Interviewer: What is the target, and where does the binder sit?

Designer: It is a bacterial restriction endonuclease subunit S, possibly just one domain. The site combines an N-terminal strand with a helical patch and a neighbouring loop. All structures and effects on binding here come from computation, not experiment.

Interviewer: The target sequence is: MKFELKEVKLQEIANVIDSLHQTPNYSSEGYPMVRVTDIKGGFIKLDNALRVEEKVYKIFTKKYKPQKGDILMTRVGSYGNVALVNTEEDFCLGQNTVVINPKKVDSDFLFYYLQTPIIKKSN

The starting minibinder, our first reference, is: MSEWEIVNRLHRIARKNGGIGRMPIRIDGKIYTEIERFEFDSKGDPVVRIVRRDKKNRVVKVTVIKILV

Folding the sequences together gives this model.
């Protein structure tokens, strides 16, 4: 019988992209901006997210535009939460958030794997 | 969500593809066919325990994977 131990760095199997560290002006219309308070587990919900004008949206998505299958995570130590992007709707990320774009790993598997540390730390 | 709920959700994902613990799952570009269980290491971090079996249902390989976040 063979036995193997592997450690895999997240950045080796996914693109990990930090949000911009800026607070934009919000608007009554435009594109959703997902903030820390919008990342609560489960699927991302955009209905109640604050919005930004298109010019702000383009600045905040210049490096990377979140897409379906991505995992959003809060950038905090013991307080991180995740959410799965299950929509084709365009949105951008506010400060203190991270998007994880799976490359060499199944998105659903990674999404559930990442929740174990968050649940353990929150208790 | 408890760790048992997380394990159950991953178990359901494995079942959707025709068998308990036999769902192909890609990790680090490799395909694994049977997740035996999720467990925690001595530091309390999650790891996934994956087995491969022969035709007589005997375990011939165990792979334990930790994703470093």
């Amino acid at each position: 019988m063979k036995f193997e131990l592997k450690e895999v760095k997240l950045q080796e199997i996914a693109n990990v992209i930090d949000s911009l560290h800026q607070t934009p002006n919000y608007s009554s219309e435009g594109y959703p901006m997902v903030r820390v308070t919008d990342i609560k587990g489960g699927f991302i919900k955009l209905d109640n997210a604050l919005r930004v004008e298109e010019k702000v949206y383009k600045i905040f998505t210049k490096k990377y535009k979140p897409q379906k299958g991505d995992i959003l995570m809060t950038r905090v130590g013991s307080y991180g939460n995740v959410a799965l992007v299950n929509t084709e709707e365009d949105f951008c990320l506010g400060q203190n958030t991270v998007v994880i774009n799976p490359k060499k790993v199944d998105s659903d598997f990674l999404f559930y794997y990442l929740q174990t540390p968050i649940i353990k730390k929150s208790n | 969500m408890s760790e048992w709920e997380i394990v159950n959700r991953l178990h359901r994902i494995a079942r959707k593809n025709g068998g308990i613990g036999r769902m192909p799952i890609r990790i680090d570009g490799k395909i694994y066919t049977e997740i035996e269980r999720f467990e925690f290491d001595s530091k309390g971090d999650p790891v996934v325990r994956i087995v491969r079996r022969d035709k007589k249902n005997r375990v011939v390989k165990v792979t334990v994977i930790k994703i470093l976040v």

What happens with tyrosine in place of the binder's Phe40, on its second strand?

Designer: It is predicted to improve binding and becomes the reference. The ring keeps touching target Thr116 but trades Lys120 for Ile119. The binder also shifts: its Glu3 forms a salt bridge with target Lys6 and its Trp4 meets target Val8, while other helix contacts go. That repositioning may matter more than the added hydroxyl.

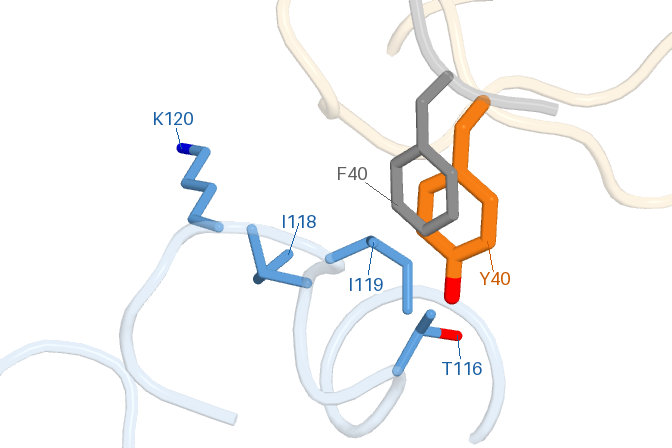
Tyrosine in place of Phe40 near target Thr116, Ile119 and Lys120, with the old side chain gray, the new one orange and target residues blue. The close-ups each come from a single predicted structure, whose polar contacts are dashed; the text follows the consensus of the predictions, so the two can differ.

Interviewer: And methionine in place of Phe38, on the same strand?

Designer: Predicted affinity decreases. Phenylalanine lies against target Phe109, Tyr112 and Tyr113; methionine keeps the tyrosines and reaches Thr116 but loses Phe109. A flat ring probably suits this aromatic cluster better.

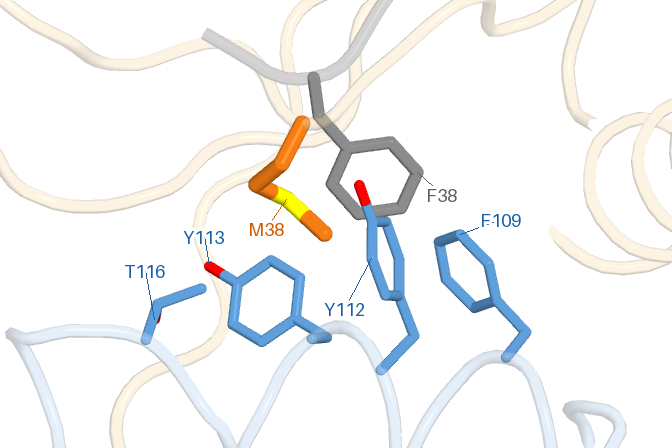
Methionine in place of Phe38, with target Phe109, Tyr112, Tyr113 and Thr116.

Interviewer: What about lysine in place of Glu36, also on that strand?

Designer: The calculation favors it, making this the reference. Glutamate only grazes target Phe109, and lysine has no lasting contact, so the benefit looks indirect. Binder His11 and Arg15 gain polar bonds to target Asp108, and Arg15 also hydrogen-bonds to Tyr112.

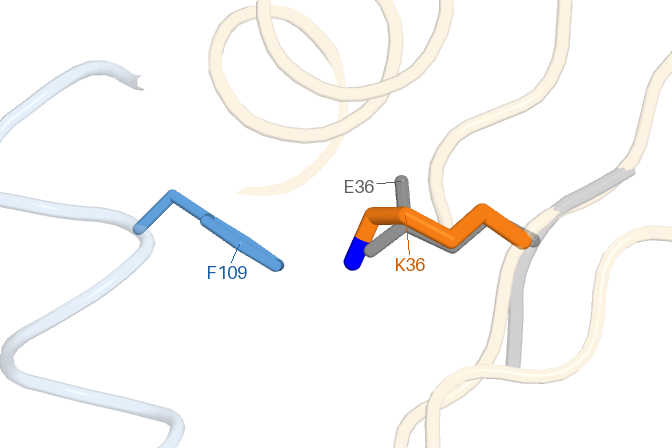
Lysine in place of Glu36, with target Phe109.

Interviewer: Back at position 40, how does histidine in place of Tyr40 fare?

Designer: Predicted binding is about the same, so tyrosine stays. In this reference, tyrosine touches target Thr116 and Lys120 and hydrogen-bonds to the Thr116 backbone. Histidine keeps only the Thr116 packing, suggesting the rest adds little.

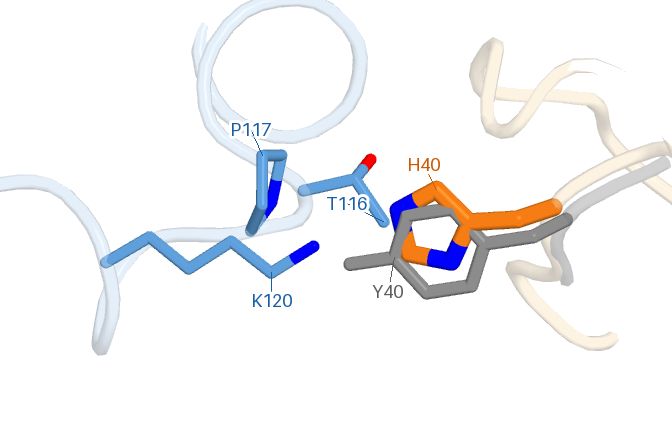
Histidine in place of Tyr40, with target Thr116, Pro117 and Lys120.

Interviewer: In the binder's helix, what does glycine in place of Asn8 do?

Designer: It is predicted to destabilize the complex. Asparagine hydrogen-bonds to the backbone of target Lys104 and Asp106 and rests against Val105 and Asp106. Glycine merely brushes Asp106, and its flexibility may also weaken the helix.

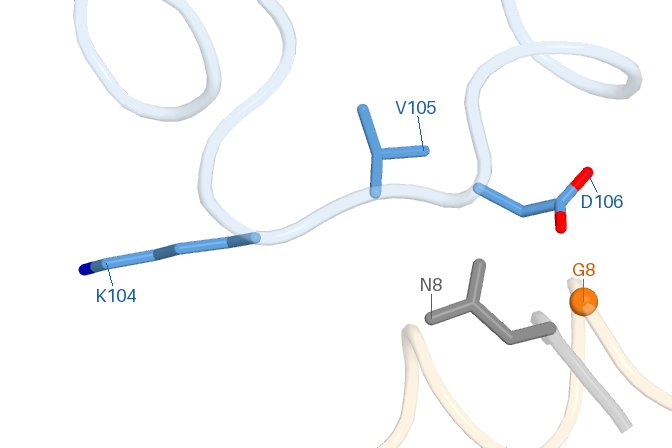
Glycine in place of Asn8, with target Lys104, Val105 and Asp106.

Interviewer: And phenylalanine in place of Val62, on the fourth strand?

Designer: This design is expected to be a weaker binder. Both residues hydrogen-bond through the backbone to target Lys2 and Glu4 and touch Phe3, and the ring adds Met1. The contacts don't explain the loss, though valine's strong preference for strands may contribute.

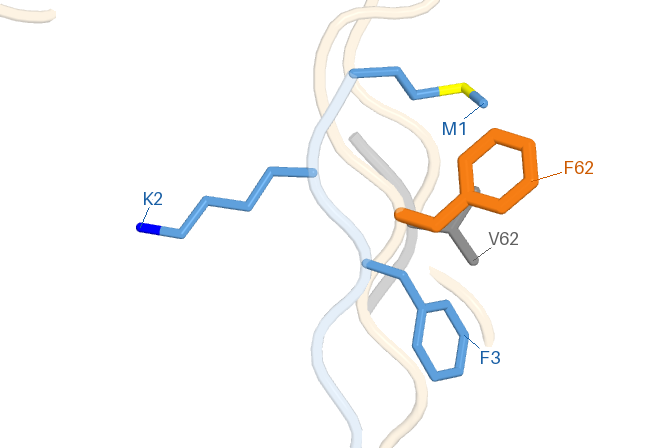
Phenylalanine in place of Val62, with target Met1, Lys2 and Phe3.

Interviewer: How about alanine in place of Arg12, in the helix?

Designer: Predicted affinity decreases sharply. Alanine cannot replace arginine's salt bridge to target Asp106, and binder His11 and Arg15 lose contact with target Tyr112. The charge pair probably helps seat the helix.

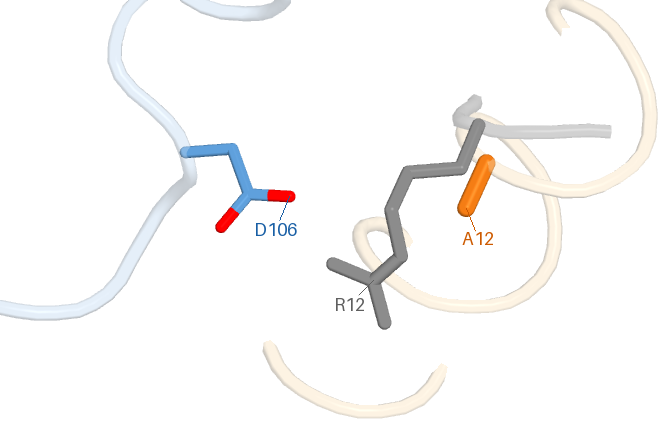
Alanine in place of Arg12, with target Asp106.

Interviewer: What follows from asparagine in place of Glu3, near the start of the helix?

Designer: The calculation strongly disfavors it. Glutamate forms a salt bridge with target Lys6, while the shorter, neutral asparagine hardly reaches it. That attraction seems to outweigh having the like-charged target Glu4 nearby.

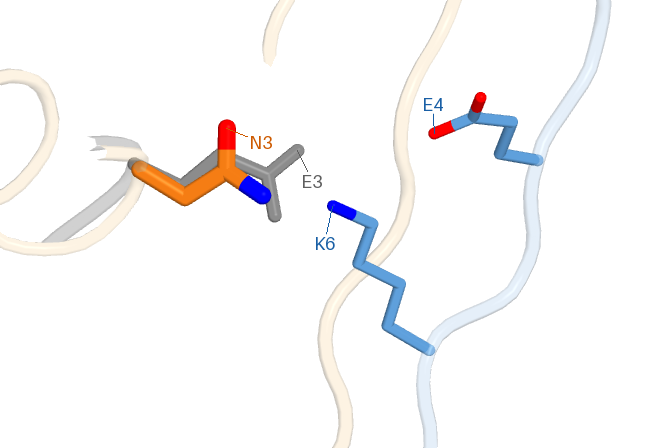
Asparagine in place of Glu3, with target Glu4 and Lys6.

Interviewer: And valine in place of Lys66, on the fourth strand?

Designer: It is predicted to impair binding greatly. The backbone hydrogen bonds to target Lys6 and Val8 survive, so local contacts offer no explanation. Elsewhere, binder Arg15 loses target Tyr112, and binder Leu68 loses target Lys9.

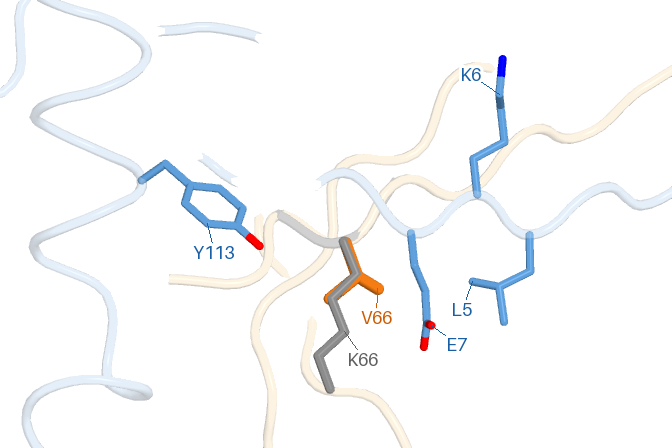
Valine in place of Lys66, with target Leu5, Lys6, Glu7 and Tyr113.

Interviewer: What about glutamine in place of Trp4, in the helix?

Designer: A much weaker binder is expected. Tryptophan spans target Val8, Ile13, Lys104, Val105 and Phe109, whereas glutamine holds none of them. The binder shifts and its Glu3 salt bridge breaks, suggesting the large ring anchors the helix in this mostly hydrophobic patch.

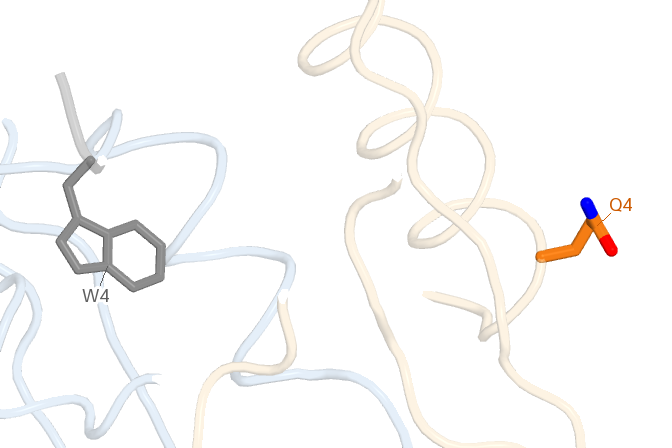
Glutamine in place of Trp4, with the old binder laid onto the new pose and no target residue close enough to draw.

Interviewer: And isoleucine in place of Leu68, late in the fourth strand?

Designer: Predicted affinity hardly moves, and leucine stays. Isoleucine keeps the backbone bonds to target Val8 and Leu10 and the packing against Glu7 and Val8. It loses only Lys9, apparently a dispensable contact.

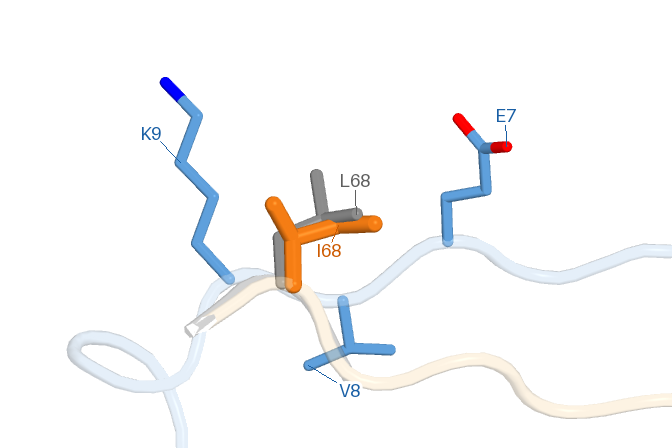
Isoleucine in place of Leu68, with target Glu7, Val8 and Lys9.

Interviewer: How does lysine in place of Tyr40 compare?

Designer: The calculation rates it about level, so the reference stands. Lysine gives up tyrosine's contacts with target Thr116 and Lys120 and makes no stable ones of its own. Together with histidine, it suggests that tyrosine's direct contacts contribute little.

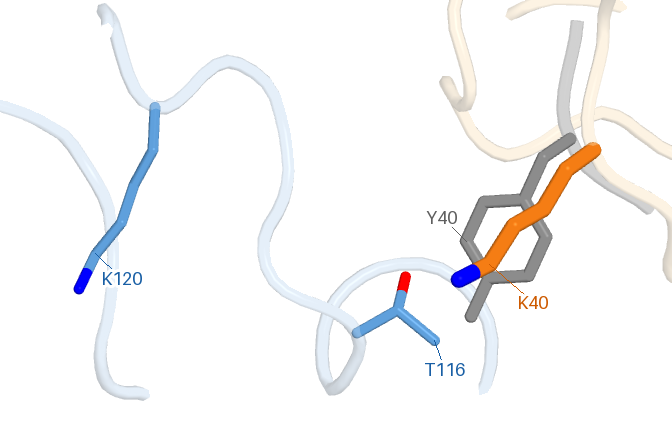
Lysine in place of Tyr40, with target Thr116 and Lys120.

Interviewer: What does proline in place of Val64 do, midway along the fourth strand?

Designer: It is predicted to destabilize the complex severely. Valine's backbone bonds to target Glu4 and Lys6; proline, lacking an amide hydrogen, loses the Glu4 bond. It still touches Phe3 and Leu5, but the binder shifts and its Glu3 leaves Lys6, probably because the strand pairing is disturbed.

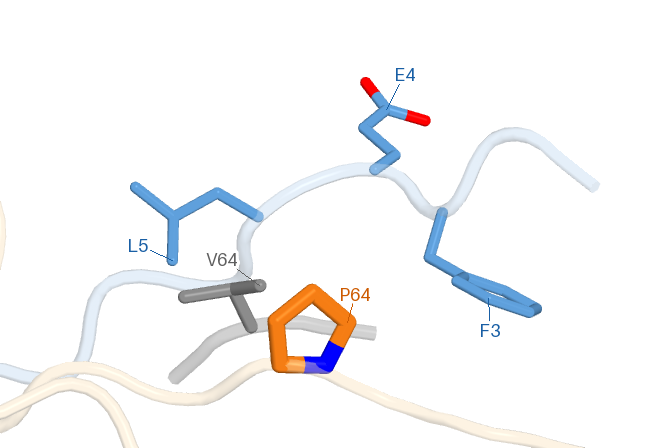
Proline in place of Val64, with target Phe3, Glu4 and Leu5.

Interviewer: And phenylalanine in place of Val48, on the third strand?

Designer: Predicted affinity decreases steeply. Valine nestles against target Phe109 and Tyr113, while the ring makes no consistent contact, perhaps being too bulky to fit. Binder His11 and Arg15 also lose hydrogen bonds to target Asp108 and Tyr112, respectively.

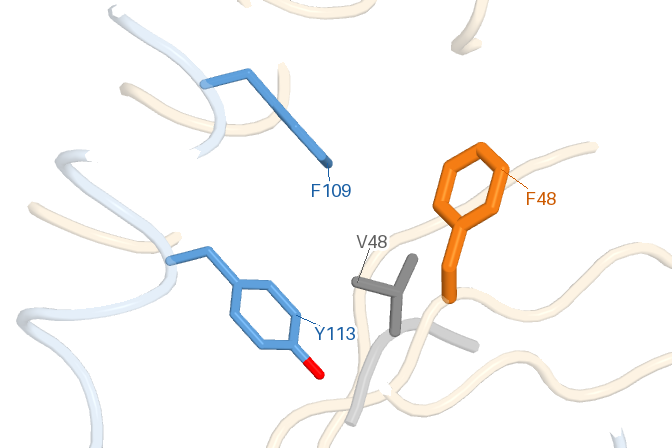
Phenylalanine in place of Val48, with target Phe109 and Tyr113.

Interviewer: What about lysine in place of Glu3?

Designer: This mutation is heavily disfavored by the calculation. The salt bridge to target Lys6 disappears, and binder Trp4 loses target Val8, Ile13 and Lys104. As with asparagine, the missing negative charge is the likely cause, here perhaps compounded by repulsion.

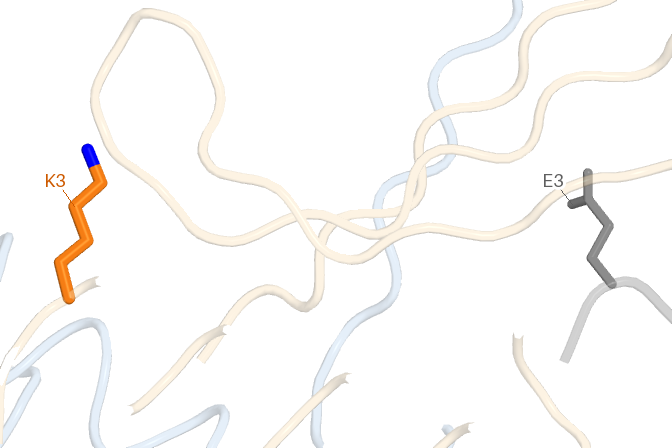
Lysine in place of Glu3, with the old binder laid onto the new pose and no target residue close enough to draw.

Interviewer: And phenylalanine in place of His11, in the helix?

Designer: Binding is predicted to be substantially impaired. Both rings touch target Asp108, Phe109 and Tyr112, but only histidine hydrogen-bonds to Asp108 and the Phe109 backbone. Binder Arg15 also loses Tyr112. This spot seems to need a polar ring.

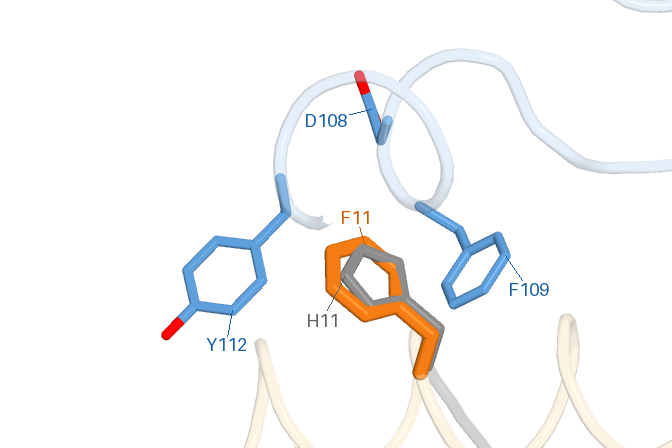
Phenylalanine in place of His11, with target Asp108, Phe109 and Tyr112.

Interviewer: How does alanine in place of Ile65, on the fourth strand, fare?

Designer: It is expected to bind far more weakly. Isoleucine only skims target Lys6, Val8 and Tyr113, and alanine just Lys6. However, binder Glu3 loses its salt bridge, and binder Trp4 and Asn8 lose target Lys104, so isoleucine may support the helix from within the binder.

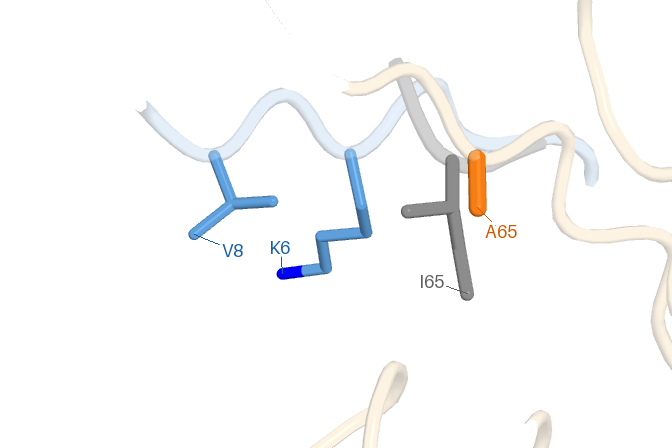
Alanine in place of Ile65, with target Lys6 and Val8.

Interviewer: And leucine in place of Glu34, on the second strand?

Designer: It is predicted to stabilize the complex and becomes the reference. Neither residue makes lasting contact with the target, so the contacts leave this gain unexplained.

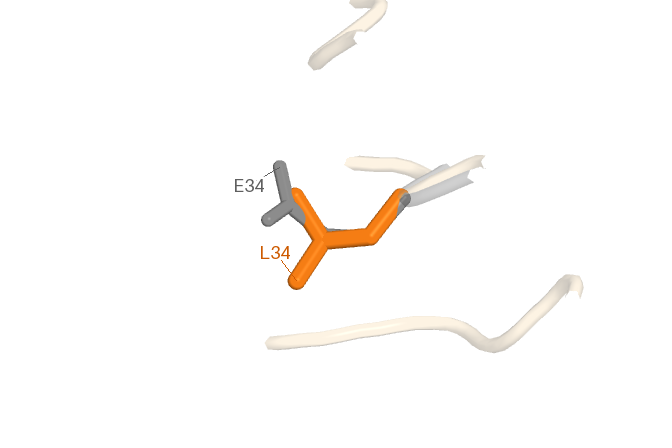
Leucine in place of Glu34, with no target residue close enough to draw.

Interviewer: Which design comes out best overall?

Designer: The one carrying Leu34, Lys36 and Tyr40. It is predicted to bind far better than the start, with a confidently modelled interface.

Its sequence is: MSEWEIVNRLHRIARKNGGIGRMPIRIDGKIYTLIKRFEYDSKGDPVVRIVRRDKKNRVVKVTVIKILV

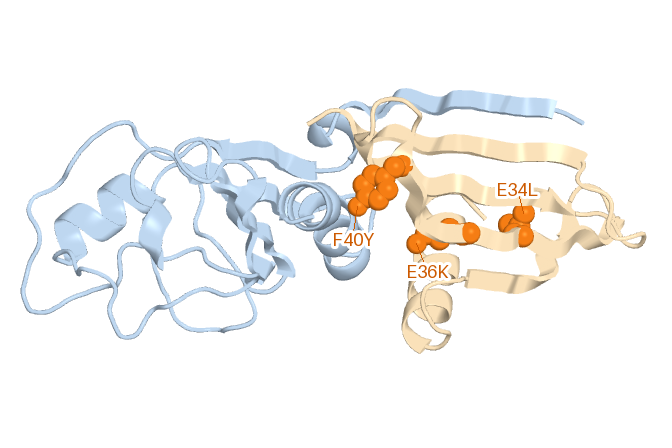
The final complex, with the target pale blue, the binder pale orange and side chains that differ from the start as orange spheres.

Interviewer: So what does this target want from a binder?

Designer: The predictions favor an unbroken strand, binder residues 60 to 68, paired with the target's N-terminal strand, with valine at 62 and 64 and with Ile65 and Lys66 retained. Against target Phe109 and Tyr113, they favor an aromatic ring at 38 and a compact hydrophobic residue at 48.

On the binder's helix, they favor an acid at 3 for target Lys6, a large aromatic at 4, hydrogen-bonding side chains at 8 and 11, and arginine at 12 for target Asp106. Positions 40 and 68 tolerate some change, while Leu34 and Lys36 seem to help indirectly. The calculation disfavors proline in the pairing strand, extra bulk at 48 or 62, and stripping the helix of its charged and polar contacts.